Student: The target is a Pseudomonadota HMA domain-containing protein: MIELVLKDMTCGHCEKRVEQAVKQADPAARLTFDLPKHIVRIETALSLSDVIAILTEAGYPPSA

The starting antibody Fv is: VH: QVQLVQSGAEVKKPGASVKVSCKAFGYTFTSYDIHWVRQAPGQGLEWVGWIDPRLGLTNYAQKFQGRVTMTRDTSISTAYMELSRLRSDDTAVYYCARQASPSPRSWAFAYWGQGTMVTVSS VL: DIQMTQSPSSVSASVGDRVTIACRASQSVYDYLNWYQQRPGKAPQLLIYAADNLASGVPSRFSGSGSGTDFTLTINSLQPEDFATYYCQQDYGSDDTFGGGTKLEIK

Here is the predicted structure of the unmutated complex.
Amino acid sequence: MIELVLKDMTCGHCEKRVEQAVKQADPAARLTFDLPKHIVRIETALSLSDVIAILTEAGYPPSA
Amino acid sequence: QVQLVQSGAEVKKPGASVKVSCKAFGYTFTSYDIHWVRQAPGQGLEWVGWIDPRLGLTNYAQKFQGRVTMTRDTSISTAYMELSRLRSDDTAVYYCARQASPSPRSWAFAYWGQGTMVTVSS
Amino acid sequence: DIQMTQSPSSVSASVGDRVTIACRASQSVYDYLNWYQQRPGKAPQLLIYAADNLASGVPSRFSGSGSGTDFTLTINSLQPEDFATYYCQQDYGSDDTFGGGTKLEIK
Repeated sequence: MIELVLKDMTCGHCEKRVEQAVKQADPAARLTFDLPKHIVRIETALSLSDVIAILTEAGYPPSA
Repeated sequence: QVQLVQSGAEVKKPGASVKVSCKAFGYTFTSYDIHWVRQAPGQGLEWVGWIDPRLGLTNYAQKFQGRVTMTRDTSISTAYMELSRLRSDDTAVYYCARQASPSPRSWAFAYWGQGTMVTVSS
Repeated sequence: DIQMTQSPSSVSASVGDRVTIACRASQSVYDYLNWYQQRPGKAPQLLIYAADNLASGVPSRFSGSGSGTDFTLTINSLQPEDFATYYCQQDYGSDDTFGGGTKLEIK
């Protein structure tokens, strides 16, 4: 379970963009969101570094 | 000057498909999402979905899932919306709109195309 | 889906009047609420974004207020060009949704 803070994820359209970006690389990924806290939780076969790269490319660089 | 220019009116029979184009001018096409909004005659506005032209990511309104496909050709700065299995209640003006802020931020529709009338009649 | 309920559906008013249009969301959309004006036969035009910010070129007689679930568009000193249909729209959810519209007619 990967948990990341995405400060730029502020609305449901952002959630869908994050979801689709991850699922392009891993269609079996499962994502849940806490939008007010800007948190995404990802169950995936992808590595943490791959997930960070995917989200950064999609415009949602995770916080340190 | 930002401008969105849409393809011309279409008349279709029930069961057919329609593909509407939206050509963008005056800005970097890949930097902003394109949204599609429709309006049936005498009715209100209904959001259809968006496409991110850079990555090709899409989000469709639930009622259009399985019937709508949004694509783009970045070489000609053009977005497309295709609606399949048309029925009479798909008769509407279809607008493309650019959001105010660059992707990935979704924000208000600042620029609109002129609209494309799609008529579905038997 | 976040449902947007707009009221009234139509209003008759005279030039110079103050008009108030309401929009209610079925759940909190915070300040993710926009207002559009649509003149007959034309595409919509953005008036207000993020609840209370005027879009570029919009006259100051237009104002927006509210947050959460209840929002208001106010037109002070109605002008002839303001006779149009007005829509609210939320952009917080994964689907955008519009209110049903308010048609503003000349009395």

Where do they meet?

Tutor: Target residues go unprefixed, while H: and L: mark the heavy and light chains, each numbered sequentially. The site centres on H13 and R17. H:D33 and H:D52 form salt bridges with R17, and H:W50 and L:D96 hydrogen-bond to H13. CDR-H2 also covers Q20, A21, Q24, E57 and A58, while light-chain tyrosines meet T10, C11 and G12. All structures and binding outcomes here are computational estimates, not measurements.

Student: Each trial mutates the best design so far, the reference. What does L:D96H do?

Tutor: It ranks about the same, so the reference stays. Histidine in this CDR-L3 position hydrogen-bonds to H13 as aspartate does, suggesting the negative charge is dispensable.

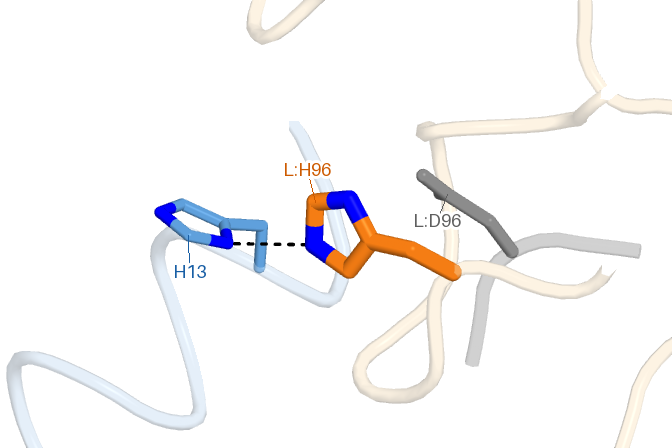
L:D96H beside H13, with the old side chain gray, the new one orange and target residues blue. The close-ups each come from a single predicted structure, whose polar contacts are dashed; the description keeps to bonds found in a majority of the models.

Student: And L:G93S, in the same loop?

Tutor: It is predicted to impair binding severely. The glycine only grazes G12 and H13, yet the serine variant cannot be placed reliably. Perhaps the loop needs glycine's small size or backbone freedom.

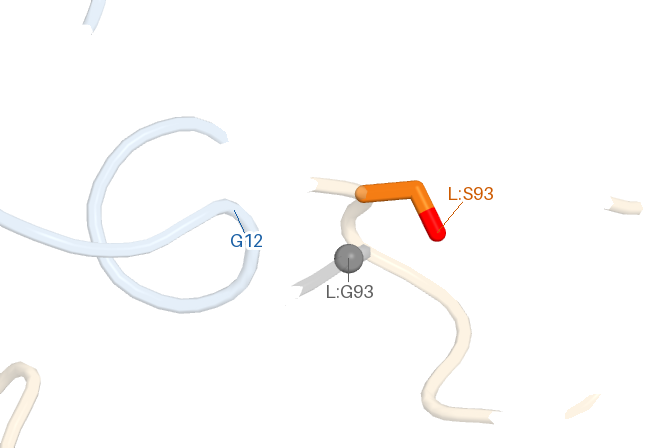
L:G93S beside G12.

Student: What about H:D52E, in CDR-H2?

Tutor: Predicted binding is essentially unchanged, and aspartate stays. The longer glutamate rests against R17 without the salt bridge, so that bridge appears replaceable.

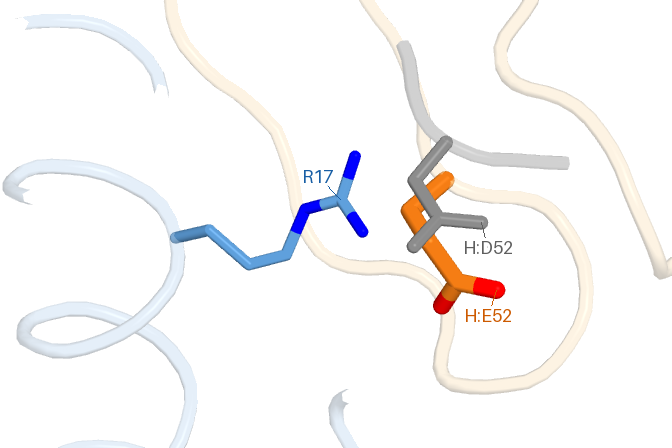
H:D52E beside R17.

Student: And H:D52F?

Tutor: It ranks better and becomes the reference. Phenylalanine trades the salt bridge for packing against R17 and A58, plausibly because a broad ring suits arginine's flat end and alanine's methyl group. The pose also shifts, and H:D33 and H:W107 gain contacts with H13.

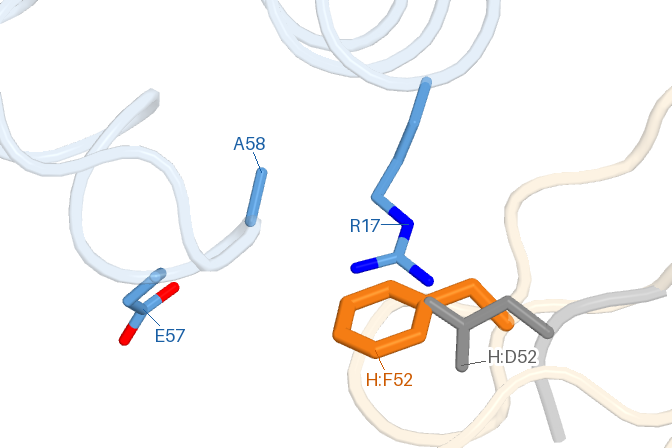
H:D52F with R17, E57 and A58.

Student: How does nearby H:W50H fare?

Tutor: It is a poorer predicted binder. Tryptophan hydrogen-bonds to H13 and spans H13, K16 and R17, whereas histidine only brushes H13 and R17. The smaller ring probably covers too little of this helix.

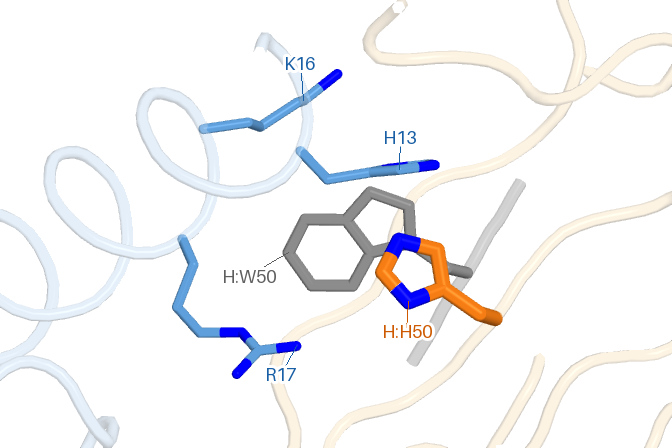
H:W50H with H13, K16 and R17.

Student: What happens with H:R105S, in CDR-H3?

Tutor: The ranking hardly moves, and the reference stands. Neither side chain makes a lasting contact with the target.

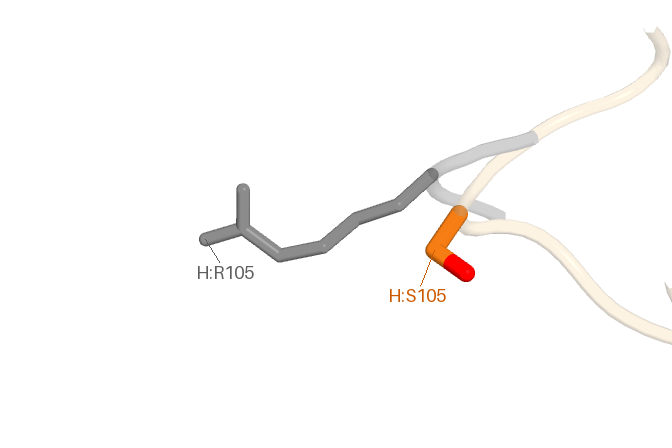
H:R105S, with no target residue near enough to draw.

Student: And H:D33E, in CDR-H1?

Tutor: It is expected to enhance affinity and is carried forward. Glutamate keeps the hydrogen bond to H13 and the salt bridge to R17, and now also lies against R17. Its extra methylene may give a closer fit, although H:W50 loses its hydrogen bond to H13.

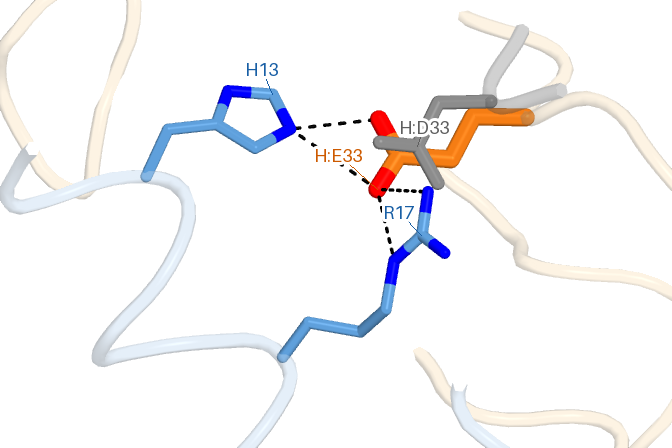
H:D33E with H13 and R17.

Student: What does H:W107S do in CDR-H3?

Tutor: It ranks about level and is not adopted. Tryptophan leans on H13 and R17, while serine scarcely reaches H13. A new salt bridge from H:R105 to D8 and a hydrogen bond from the H:P104 backbone to Y60 may compensate.

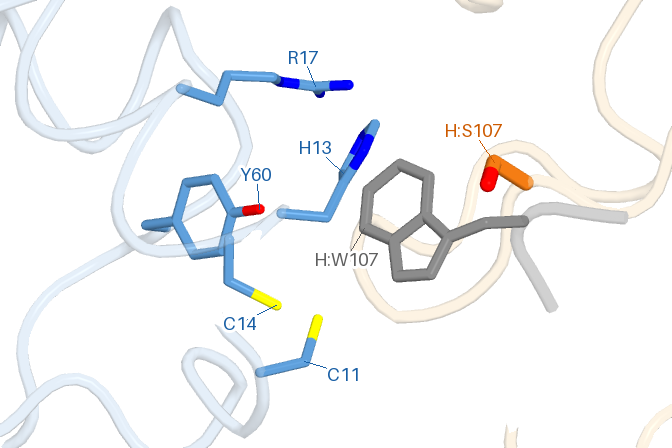
H:W107S with C11, H13, C14, R17 and Y60.

Student: What about H:S103K, H:R105S and L:S94A together?

Tutor: The combination is predicted to improve binding, and all three enter the reference. In CDR-H3, H:K103 just reaches D8, where serine has no stable contact, and position 105 still contacts nothing steadily. In CDR-L3, alanine touches K16 as serine does, and elsewhere H:P104 gains contact with C14. These small changes don't clearly explain the gain, and no single mutation can take the credit.

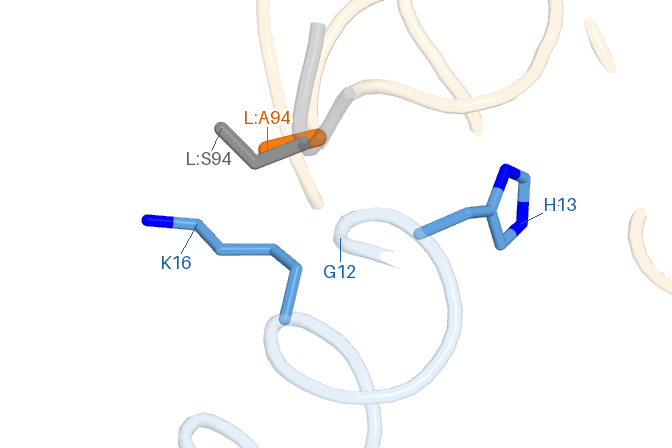
L:S94A with G12, H13 and K16.

Student: And H:L57T, in CDR-H2?

Tutor: That is expected to be a weaker binder. Leucine covers Q20, A21 and Q24; threonine loses A21, although H:L55 picks it up. A longer nonpolar side chain seems to suit this helix face.

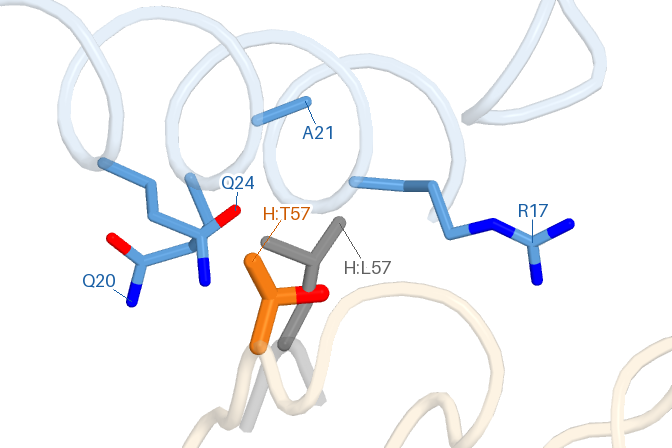
H:L57T with R17, Q20, A21 and Q24.

Student: How about H:R54K, H:G56Y and L:G93P?

Tutor: Together they rank far worse. In CDR-H2, lysine replaces arginine's packing and hydrogen bond to the E57 backbone with a salt bridge to E57, while tyrosine, like glycine, only skims Q24. Proline loses the backbone hydrogen bond between L:G93 and H13. Given L:G93S, proline is a reasonable suspect, but this trial doesn't isolate it.

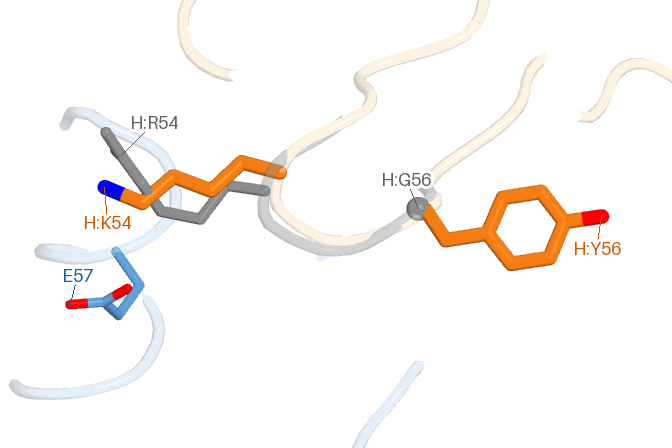
H:R54K and H:G56Y with E57.

Student: And H:F52R, H:P104A and L:Y32G?

Tutor: They are expected to reduce affinity sharply, and no dependable pose emerges. In the reference, H:F52 meets R17 and A58, H:P104 meets D8 and C14, and L:Y32 meets T10 and C11. Arginine might repel R17, and the smaller residues offer less surface, but the effects can't be separated.

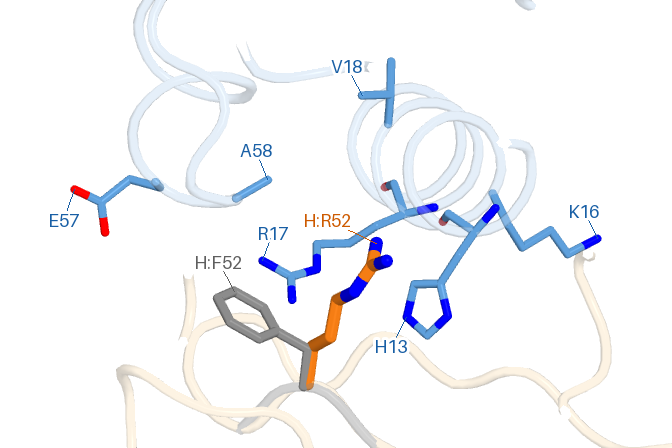
H:F52R, laid onto the earlier design's pose, with H13, K16, R17, V18, E57 and A58.

Student: What does H:F52N do alone?

Tutor: It gives a much poorer predicted binder, whose position on the target is uncertain. Small, polar asparagine presumably offers neither the ring's packing against R17 and A58 nor an acid's attraction to R17.

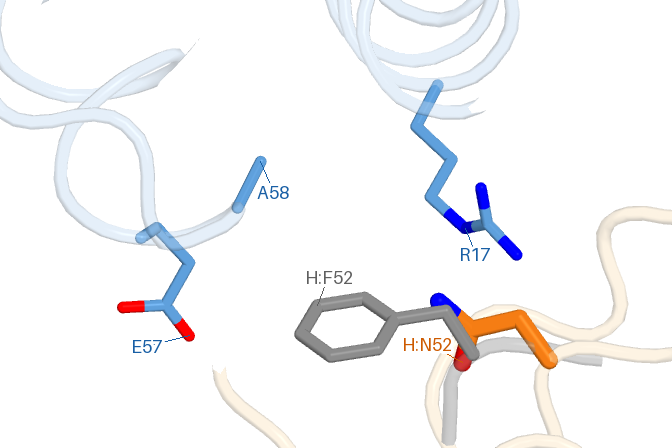
H:F52N with R17, E57 and A58.

Student: And H:F52L?

Tutor: It ranks far worse too. Leucine keeps R17 but misses A58, and H:E33, H:W50 and H:R54 also lose contacts. Hydrophobicity alone seems insufficient; the ring's shape and reach probably matter.

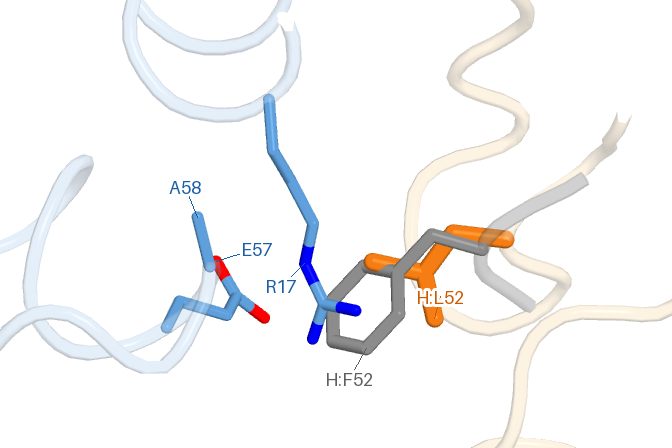
H:F52L with R17, E57 and A58.

Student: What about L:Y32W, in CDR-L1?

Tutor: It is predicted to impair binding. Both rings sit against C11, but tryptophan loses the hydrogen bond to T10, which suggests that tyrosine's hydroxyl is useful.

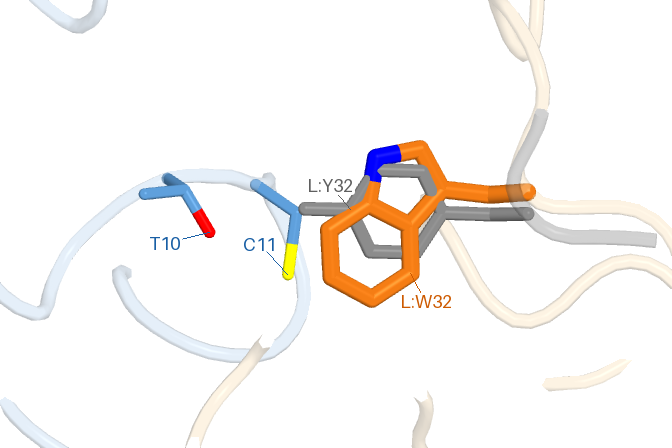
L:Y32W with T10 and C11.

Student: How do H:S101I, H:A110D and L:D91T fare together?

Tutor: They rank worse. Neither CDR-H3 position engages the target steadily, before or after, and L:91 in CDR-L3 stays at the fringe of C11 and H13. H:P104 loses D8 and C14 while other contacts form, so CDR-H3 may be disturbed indirectly.

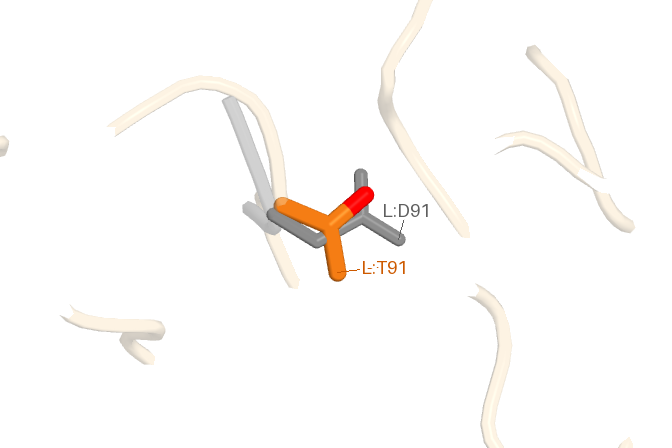
L:D91T in the triple variant, with no target residue near enough to draw.

Student: And L:D91T by itself?

Tutor: Expected affinity is about unchanged, so the reference stays. Threonine, like aspartate, only brushes C11 and H13, and H:P104 keeps its contacts. The previous loss therefore probably involves H:S101I, H:A110D or both.

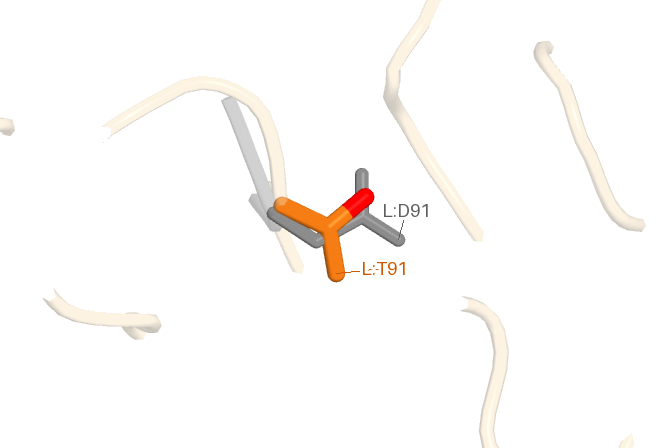
L:D91T alone, with no target residue near enough to draw.

Student: What does L:N53K do?

Tutor: It leaves predicted binding much as it is and is not kept. Neither residue at this CDR-L2 position holds a contact with the target.

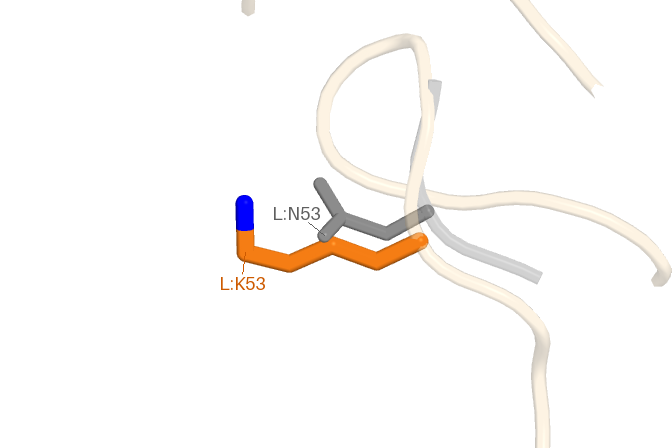
L:N53K, with no target residue near enough to draw.

Student: Which design is best overall?

Tutor: The one carrying H:D33E, H:D52F, H:S103K, H:R105S and L:S94A. It ranks far better than the start, and its interface is predicted with confidence: VH: QVQLVQSGAEVKKPGASVKVSCKAFGYTFTSYEIHWVRQAPGQGLEWVGWIFPRLGLTNYAQKFQGRVTMTRDTSISTAYMELSRLRSDDTAVYYCARQASPKPSSWAFAYWGQGTMVTVSS VL: DIQMTQSPSSVSASVGDRVTIACRASQSVYDYLNWYQQRPGKAPQLLIYAADNLASGVPSRFSGSGSGTDFTLTINSLQPEDFATYYCQQDYGADDTFGGGTKLEIK

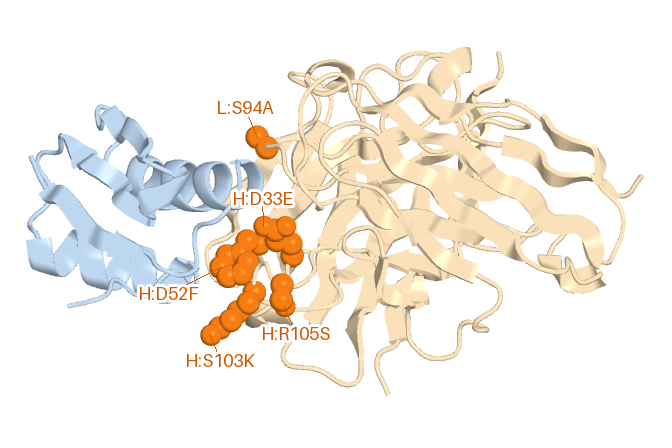
The final complex, with the target pale blue, the binder pale orange and side chains that differ from the start as orange spheres.

Student: So what does this target want from a binder?

Tutor: The predictions favor an acid and aromatic rings around the helix bearing H13 and R17: glutamate at H:33 to bond with both, tryptophan at H:50 across K16 and R17, and phenylalanine at H:52 reaching R17 and A58. On the flanks, they favor leucine at H:57 over Q20, A21 and Q24, tyrosine at L:32 for T10 and C11, and glycine at L:93, whose backbone bonds to H13. H:R54 and H:P104 also make contacts, but neither is tested alone.

They argue against shrinking H:W50 or H:L57, putting leucine or asparagine at H:52, losing the L:Y32 hydroxyl, or replacing L:G93. The single changes at H:105, H:107, L:53, L:91 and L:96 are tolerated but bring no clear predicted gain.